# Nanobody design against an Oceanicaulis pyrophosphatase

The target is the membrane-bound proton-translocating pyrophosphatase from Oceanicaulis, possibly just one domain of it.

Target sequence: MREFGEDETCPRNVDVPSIVVPVESHHYLYGYAFVTPRICLARGVSETRFIERLHFMVDVMVRSAHRHPFHMDDQGVIDREATREVLLSALGEVVDPAQIERLDLLGSDIRPMN

Starting nanobody, numbered sequentially rather than by an antibody scheme: QVQLQESGGGLVQAGGSLRLSCAAAGRTSSIQIAGWFRQAPGKEREFVGTMIWASGKTYYADSVKGRFIISRDNAKNTVYLQMNSLKPEDTAVYYCAATAVDLRSGSSELYWGQGTQVTVSS

Backbone model:
């Protein structure tokens, strides 16, 4: 089983712009997070062919996050695994999931409402 | 709400150059990624190239790599496509695409321009 998240070994990756996603705490909109996904490509996948779908991948990730807001606990920590699952599911709508070895979430900055 | 407006299309001879511009207008918008697609008659819209706004990193389709250059003017919310060494097969309607953040809601959306015609003659 491969661990996802903070692994820095991702030699074949695609830069994805930071996306703004809603964050809930206790069933209320708490604010927004700036999340920077990093897509690690599976062996044999052409970066050039993969990035042709980049705009669509960004679009579906944002749309899915707005339908399934991320959750923050009382200590201000986002459930990173649940967040990764939401984003991976969204990516599967526009690319073959087998093309993705791993999705890393690089840093997040949570901005409260007001 | 973002409106994208392309300009700079036209007729050019093979081997020539054109520069396309795509200006983003909107009250509370910040571009995250912006780029270009094109569609030739009877074909599906295809990716040309894009830029991640914050880093300036660019990606290009193999068919245009080395000939097309994407740049930006951050102050004007404008992305450019410099097309060099143009070929008849580059003839298409070129569309600007951008993902932009609505600063009031914090949400991101993907926007498309109306397109600008580029025709490359032999």
């Amino acid at each position: 089983m491969r661990e996802f998240g903070e692994d820095e070994t991702c030699p074949r990756n695609v830069d994805v712009p930071s996306i703004v996603v809603p964050v809930e705490s206790h069933h209320y909109l708490y604010g927004y997070a700036f999340v920077t996904p990093r897509i690690c490509l599976a062996r044999g996948v052409s970066e050039t062919r993969f990035i042709e779908r980049l705009h669509f991948m960004v679009d579906v990730m944002v749309r899915s996050a707005h339908r399934h807001p991320f959750h923050m606990d009382d200590q201000g920590v986002i459930d990173r695994e649940a967040t990764r699952e939401v984003l991976l599911s969204a990516l599967g709508e526009v690319v073959d999931p087998a093309q993705i070895e791993r999705l890393d979430l690089l840093g997040s900055d949570i901005r409260p409402m007001n | 709400q973002v409106q994208l407006q392309e300009s700079g299309g036209g007729l050019v001879q093979a081997g020539g150059s054109l520069r396309l511009s795509c200006a983003a207008a909107g009250r509370t918008s910040s571009i995250q990624i912006a780029g270009w697609f094109r569609q030739a008659p009877g074909k599906e819209r295809e990716f040309v190239g894009t830029m991640i706004w914050a880093s300036g990193k660019t990606y290009y389709a193999d068919s245009v790599k080395g000939r097309f250059i994407i740049s930006r003017d951050n102050a004007k919310n404008t992305v450019y496509l410099q097309m060099n060494s143009l070929k008849p097969e580059d003839t298409a309607v070129y569309y600007c695409a951008a993902t932009a953040v609505d600063l009031r809601s914090g949400s991101s959306e993907l926007y498309w321009g109306q397109g600008t015609q580029v025709t490359v003659s032999s």

Every structure and binding outcome here is a computed prediction, not a measurement.

## CDR1 and CDR2 near target Pro17 and His55

The first design combines G35A, I52M and S105G, and is predicted to bind more weakly than the starting nanobody. In CDR2, Ile52 lies against target Asp15, Val16 and Pro17. The more flexible methionine keeps Pro17 but trades the others for Ile51 and Leu54 on a target helix. The other edited positions make little contact, and binder Thr99 replaces Thr50 as the hydrogen-bond partner of target His55. The starting nanobody remains the working design, the basis for each comparison until another replaces it.

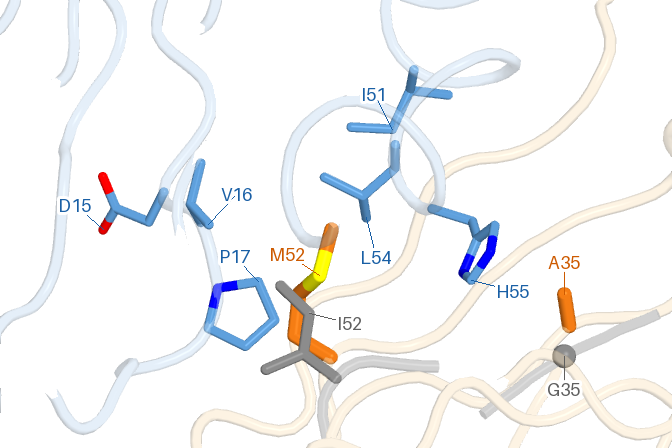
I52M and G35A near target Asp15, Pro17, Leu54 and His55, with old side chains gray, new ones orange and target residues blue. Dashes in these pictures mark polar contacts in a single prediction; only those that persist from model to model count as bonds in the text.

I33V with I52F is predicted to impair binding. In CDR1, valine keeps the contacts of Ile33 with target Pro17, Leu54 and His55. Phe52 reaches target Ile51 and Leu54 but leaves Val16 and Pro17, suggesting that helix contacts may not make up for those on the target loop.

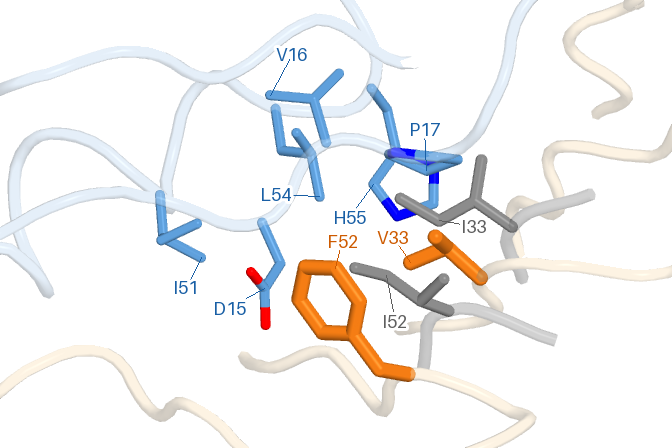
I52F and I33V beside target Asp15, Pro17, Ile51, Leu54 and His55.

## CDR3 near target Val20 and Val62

With V101W and S105F, both in CDR3, predicted binding is weaker. Trp101 touches target Val20 just as valine does, and Phe105 only grazes target Tyr32 and His66. The large rings find little new surface, though the contacts do not explain the decline, and binder Glu109 even gains a salt bridge to target Arg63.

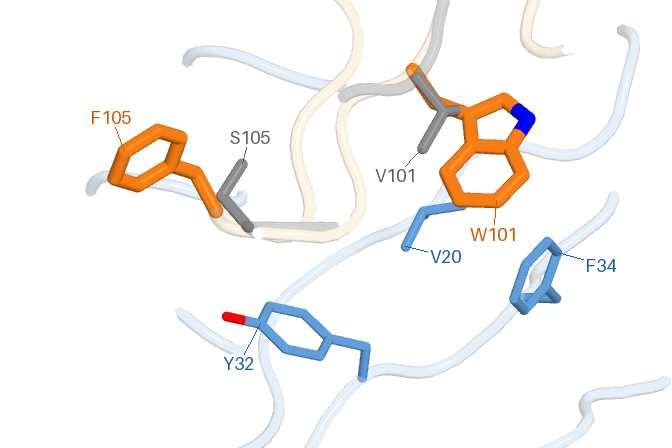
V101W and S105F near target Val20, Tyr32 and Phe34.

Together, I52M, Y59S and S108F are predicted to destabilize the complex severely. The model cannot place this binder reliably, so only the old contacts offer clues. Serine cannot match the reach of CDR2's Tyr59, which hydrogen-bonds to the backbone of target Asp15 and covers Ile51 and Leu54. Phenylalanine may also be too large where Ser108 meets target Val62.

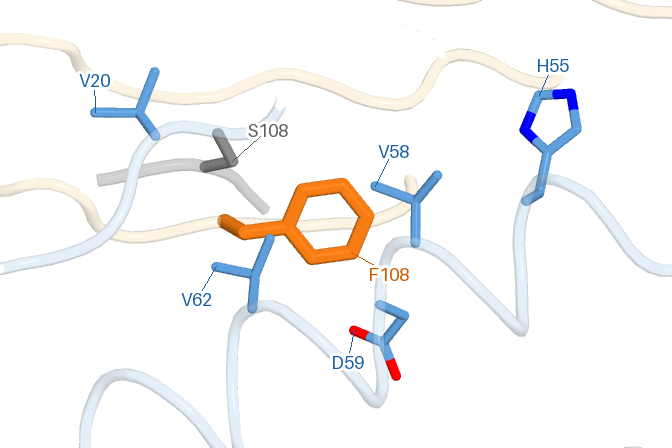
S108F with target Val20, Val58, Asp59 and Val62.

A design carrying A34L and T99L is predicted to bind much more weakly. Its position on the target is also uncertain. Beforehand, CDR1's Ala34 brushes target His55 and CDR3's Thr99 rests against target Val58, so the leucines may crowd the helix or disturb the binder's own loops.

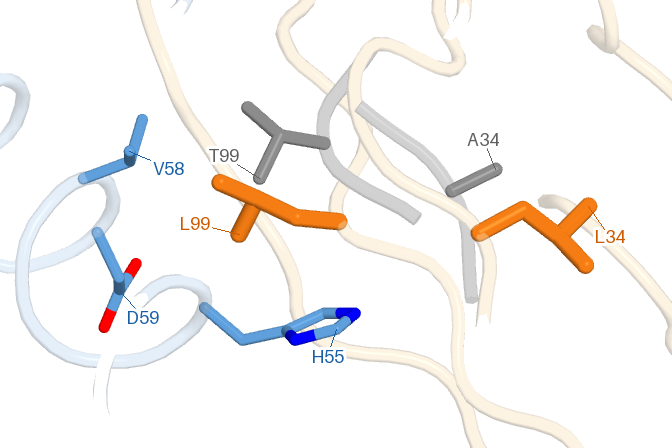
T99L and A34L near target His55, Val58 and Asp59.

G106S and S108T are predicted to improve binding. Ser106, like the glycine, only skims target Val20 and Tyr32. Thr108 keeps the contact with target Val62, adding a methyl group beside that hydrophobic side chain while retaining a hydroxyl. Both edits could also stiffen CDR3. Binder Thr99 gains a hydrogen bond to target His55, but does so in the first two designs too. The pair enters the working design.

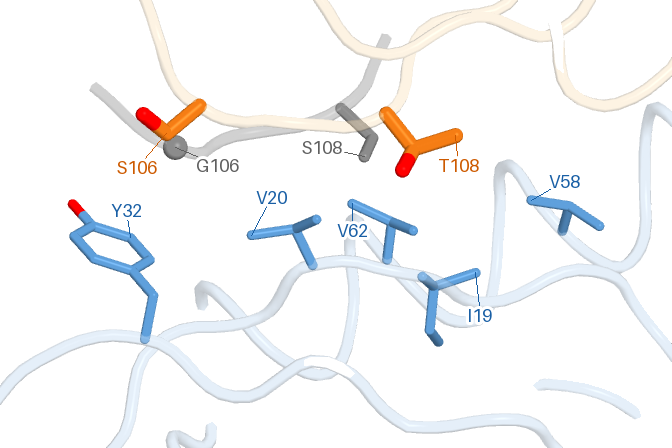
S108T and G106S near target Val20, Tyr32, Val58 and Val62.

## The target helix around His55 and Asp59

I33L with L110R leaves predicted binding about the same. Leu33 holds target Pro17 and Leu54 but not His55. Late in CDR3, Leu110 spans target His55, Phe56 and Asp59, whereas arginine keeps only His55 and forms no salt bridge with Asp59. The binder repositions, gaining framework contacts with target Thr48 and Ile51 while CDR2 loses its polar links to target Glu47. These changes may cancel, and neither edit is kept.

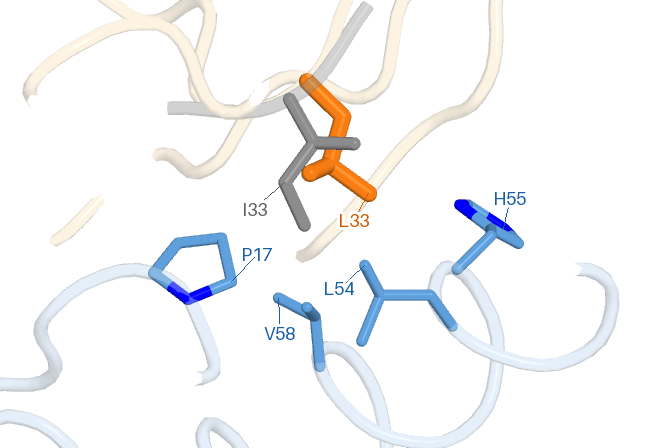
I33L with target Pro17, Leu54, His55 and Val58.

Predicted binding is far weaker with S106A, E109D and L110Y. Ala106 settles against target Tyr32, and shortening Glu109 draws a negative charge away from target Asp59, both seemingly useful. However, Tyr110 loses leucine's contact with Asp59. Binder Thr99 also leaves target Val58, and hydrogen bonds to target His55 and Glu47 disappear. The tyrosine may fit poorly, but its effect is not isolated.

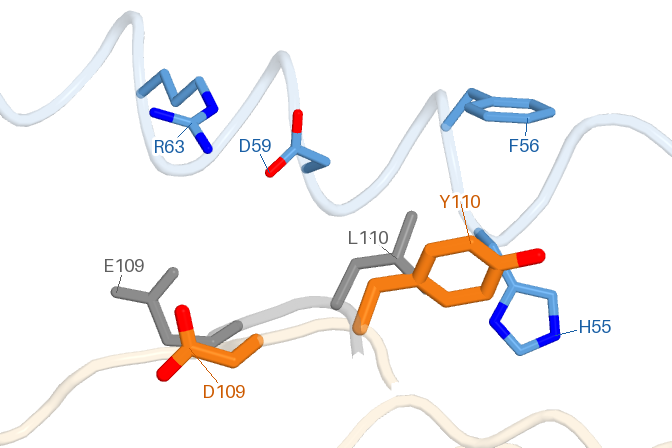
L110Y and E109D near target His55, Phe56, Asp59 and Arg63.

The combination of I33D, A34L and T99I is predicted to be very harmful. No dependable binding arrangement emerges. Aspartate brings a charge to the hydrophobic patch at target Pro17 and Leu54, and Ile99 lacks the hydroxyl that bonds to target His55. Either could be costly, as could enlarging Ala34.

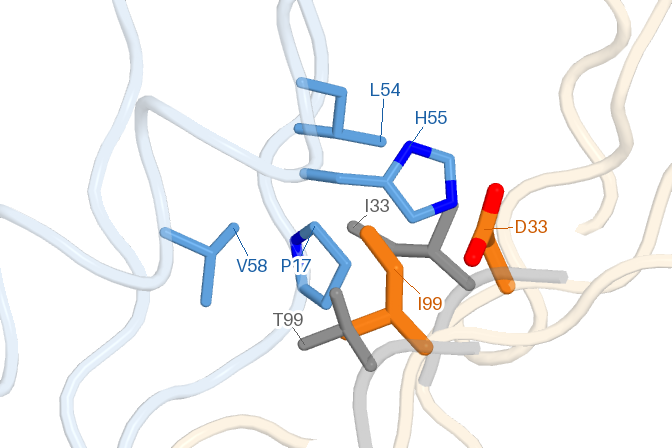
I33D and T99I beside target Pro17, Leu54, His55 and Val58.

A34M, S106G and T108S are predicted to impair binding greatly. The last two restore the starting residues, and they form hydrogen bonds: Gly106 with target His66, and Ser108 with target Asp59 and Arg63. Met34, like alanine, hardly reaches target His55, while binder Lys57 and Tyr59 lose target Glu47. Undoing the earlier gain probably contributes, and the new hydrogen bonds do not offset the losses.

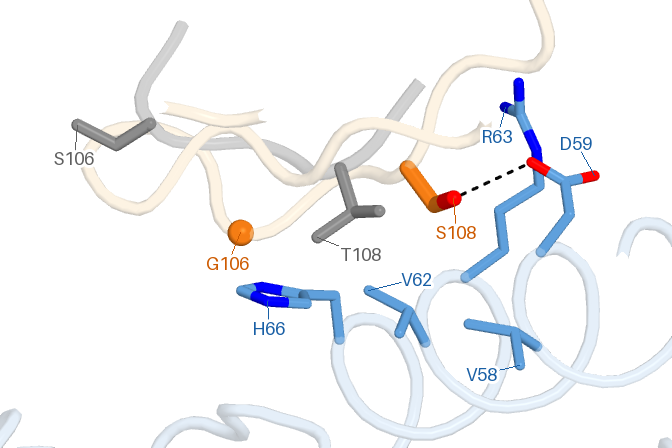
T108S and S106G near target Asp59, Val62, Arg63 and His66, with the old binder laid onto the new pose.

The design with I33V and E109L is predicted to bind more weakly. Val33 keeps isoleucine's partners, and Leu109 removes the repulsion with target Asp59 without making a lasting contact. Target His55 loses its hydrogen bonds to binder Thr50 and Thr99 and instead bonds to the backbone of binder Ala97, possibly a poorer arrangement.

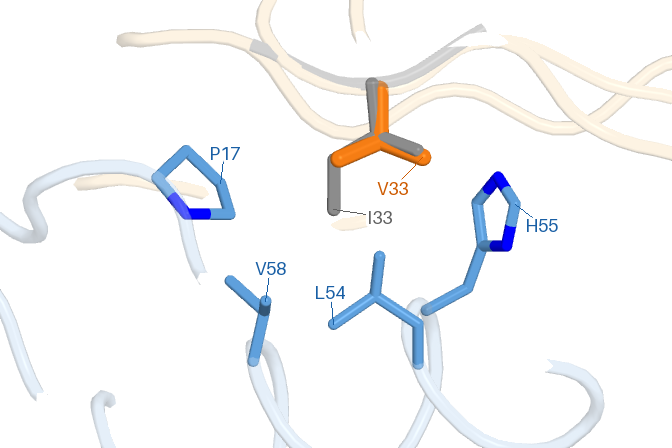
I33V near target Pro17, Leu54, His55 and Val58.

For A34T with L110Y, predicted binding is much weaker. The modelled placement is too uncertain to give contacts. Tyrosine again replaces the leucine lying across target His55, Phe56 and Asp59. Every larger residue tried at binder position 34 accompanies a steep decline, which suggests little room there, although none is tested alone.

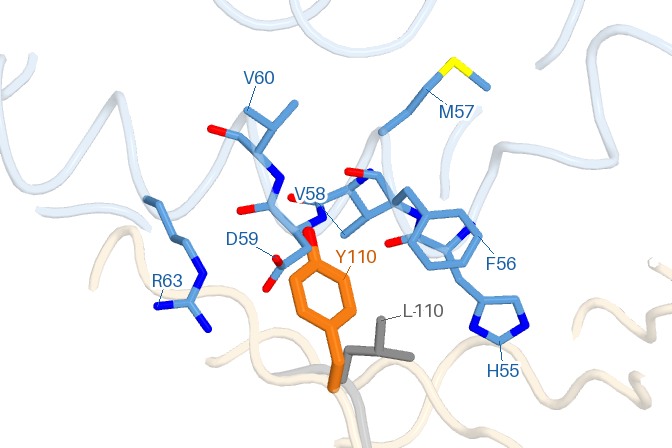
L110Y near target His55, Phe56 and Asp59, with the variant laid onto the earlier design's pose.

## CDR2 and CDR3 on either side of the helix

I52L and V101G are predicted to destabilize the complex greatly. Leu52 meets target Asp15 in place of isoleucine's now faint contacts with target Pro17 and Leu54. Gly101 has no side chain to cover target Val20 and may also loosen CDR3.

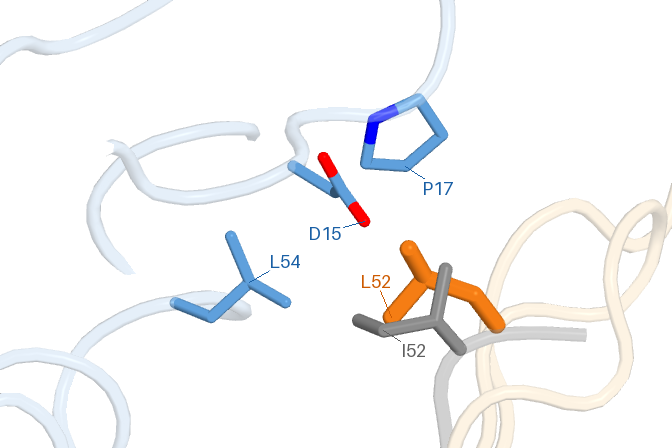
I52L with target Asp15, Pro17 and Leu54.

With K57R and T108V, the nanobody is predicted to bind far more weakly. Both edits are conservative, yet the model finds no trustworthy fit. Arginine keeps the charge with which CDR2's Lys57 pairs with target Glu47, but changes its geometry. Valine keeps the shape of Thr108 beside target Val62 but lacks its hydroxyl. Either difference could matter.

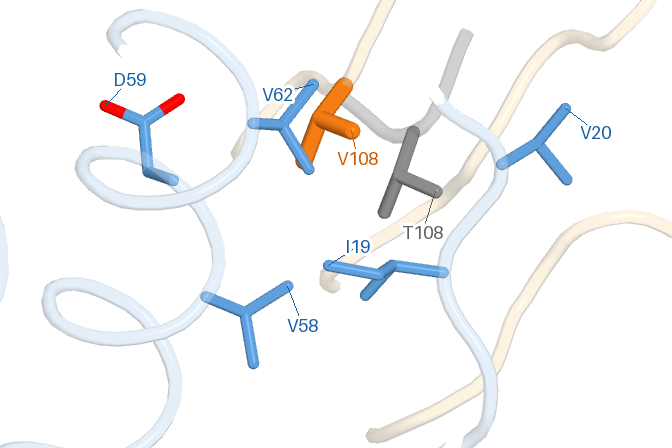
T108V near target Val20, Asp59 and Val62, with the variant laid onto the earlier design's pose.

## CDR1 and CDR3 around target Leu54 and His55

Predicted binding is stronger with I33L and S105L. Leu33 lies against target Leu54 and His55 but gives up Pro17, and position 105 has no persistent target contact before or after. The contacts therefore do not explain the gain, which might come from better shape matching or loop conformation. Both edits join the working design.

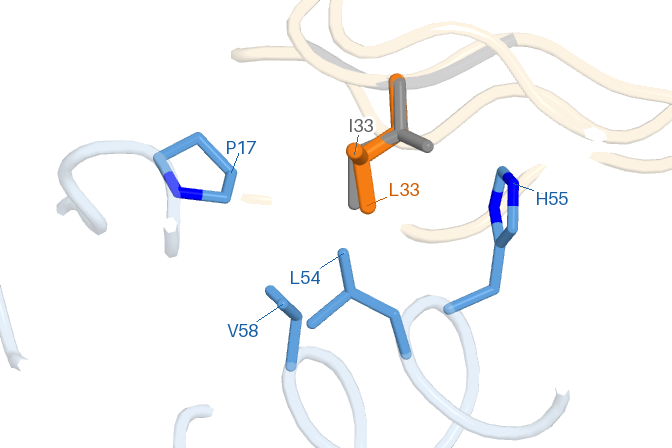
I33L beside target Pro17, Leu54, His55 and Val58.

G35W paired with E109L is predicted to be harmful. Where CDR1's Gly35 scarcely reaches target His55, tryptophan covers both Leu54 and His55, while Leu109 only brushes His55. The binder moves, with Ile52 gaining target Asp15 and Pro17. In exchange, binder Leu33 and Phe37 leave His55, and Gln32 loses its hydrogen bond to the backbone of target Ser18. Here the trade appears unfavorable.

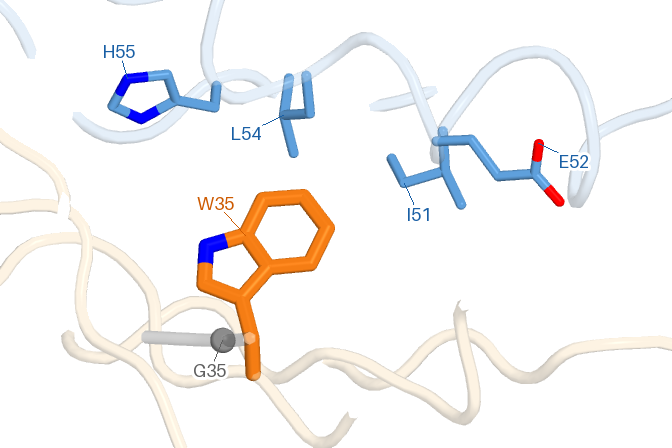
G35W with target Ile51, Glu52, Leu54 and His55.

S55N and L110R are predicted to impair binding. Position 55 in CDR2 stays clear of the target. Arg110 hydrogen-bonds to target His55 but gives up leucine's contacts with Phe56 and Asp59. The binder shifts, again losing the Ser18 bond and other contacts with His55. Since the earlier design with Arg110 shows no net change, its cost may depend on the accompanying residues.

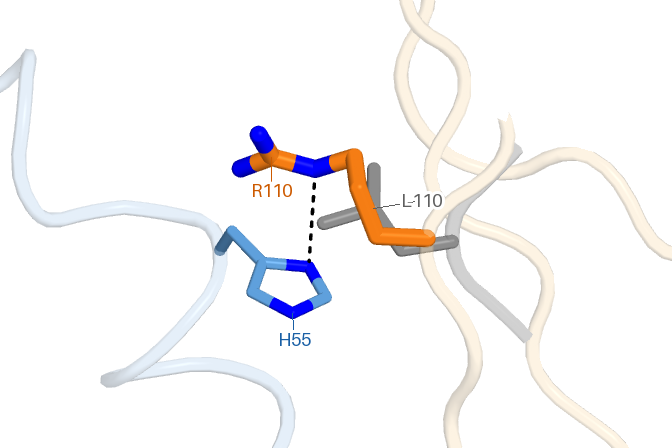
L110R at target His55, with the old binder laid onto the new pose.

With V101L and E109Y, predicted binding is weaker. Leu101 still meets target Val20, and Tyr109, like the glutamate in the working design, finds no regular partner. Binder Thr108 loses a hydrogen bond to the Val20 backbone, hinting that the larger side chains disturb CDR3.

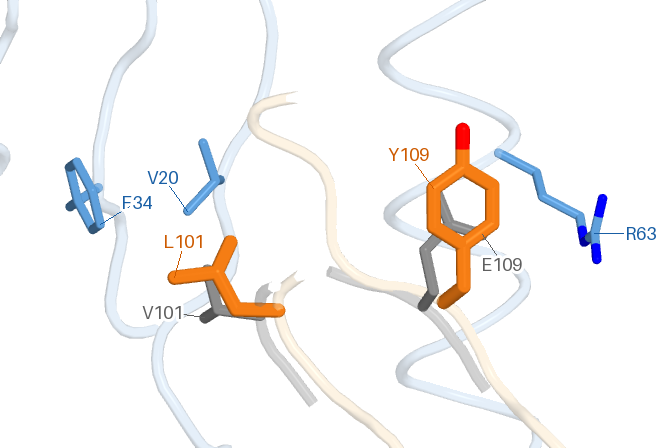
V101L and E109Y near target Val20, Phe34 and Arg63.

Q32L, G35W and E109Q together are predicted to stabilize the complex. Leu32 gives up the hydrogen bond to target Ser18 but stays against Pro17. Trp35 spreads across target Glu52, Leu54 and His55, and Gln109 lightly touches His55. As the binder moves, its Phe37 leaves target His55 and Phe56, while its Phe47 gains Thr48 and Ile51.

The earlier design with Trp35 differs only in having Gln32 and Leu109, so one or both of these positions account for the contrast. Leucine may suit an arrangement in which the Ser18 bond is lost anyway, and glutamine may suit position 109 by being polar but uncharged. All three edits are kept.

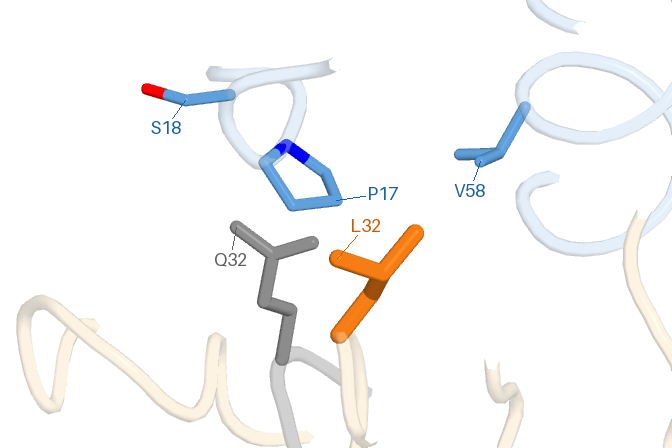
Q32L near target Pro17, Ser18 and Val58.

## The whole interface

This last design is the best overall. It carries Q32L, I33L, G35W, S105L, G106S, S108T and E109Q, has a confidently modelled interface, and is predicted to bind much more tightly than the starting nanobody.

Final sequence: QVQLQESGGGLVQAGGSLRLSCAAAGRTSSILLAWWFRQAPGKEREFVGTMIWASGKTYYADSVKGRFIISRDNAKNTVYLQMNSLKPEDTAVYYCAATAVDLRLSSTQLYWGQGTQVTVSS

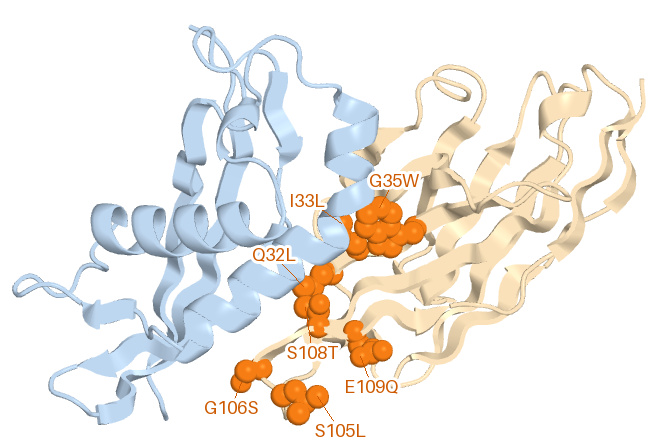
The final complex, with the target pale blue, the binder pale orange and side chains that differ from the start as orange spheres.

The predictions favor hydrophobic cover over target Pro17, Leu54 and His55, supplied by binder Leu32, Leu33 and Trp35, with the tryptophan favored only alongside Leu32 and Gln109. Binder Phe47 extends that cover to target Thr48, Ile51 and Glu52. In CDR2, the predictions favor keeping Ile52 against target Asp15 and Pro17, Lys57 for a salt bridge to Asp15, and Tyr59 for both hydrophobic contact and a bond to the Asp15 backbone. Framework Asp62 and Lys65 add polar links to target Thr48 and Glu47.

In CDR3, small hydroxyl-bearing side chains are favored. Thr99 hydrogen-bonds to target His55, Thr108 bonds to target Asp59 while touching Val62, and Ser106 and Ser107 meet target His66 and Arg63. Valine remains the preferred residue at binder position 101, and leucine at 110.

Because every design combines edits, the cautions are inferences. The predictions argue against enlarging Ala34, putting a charge or a smaller side chain at 33, replacing Ile52 or Val101, removing the hydroxyl at 99 or 108, and placing tyrosine at 110.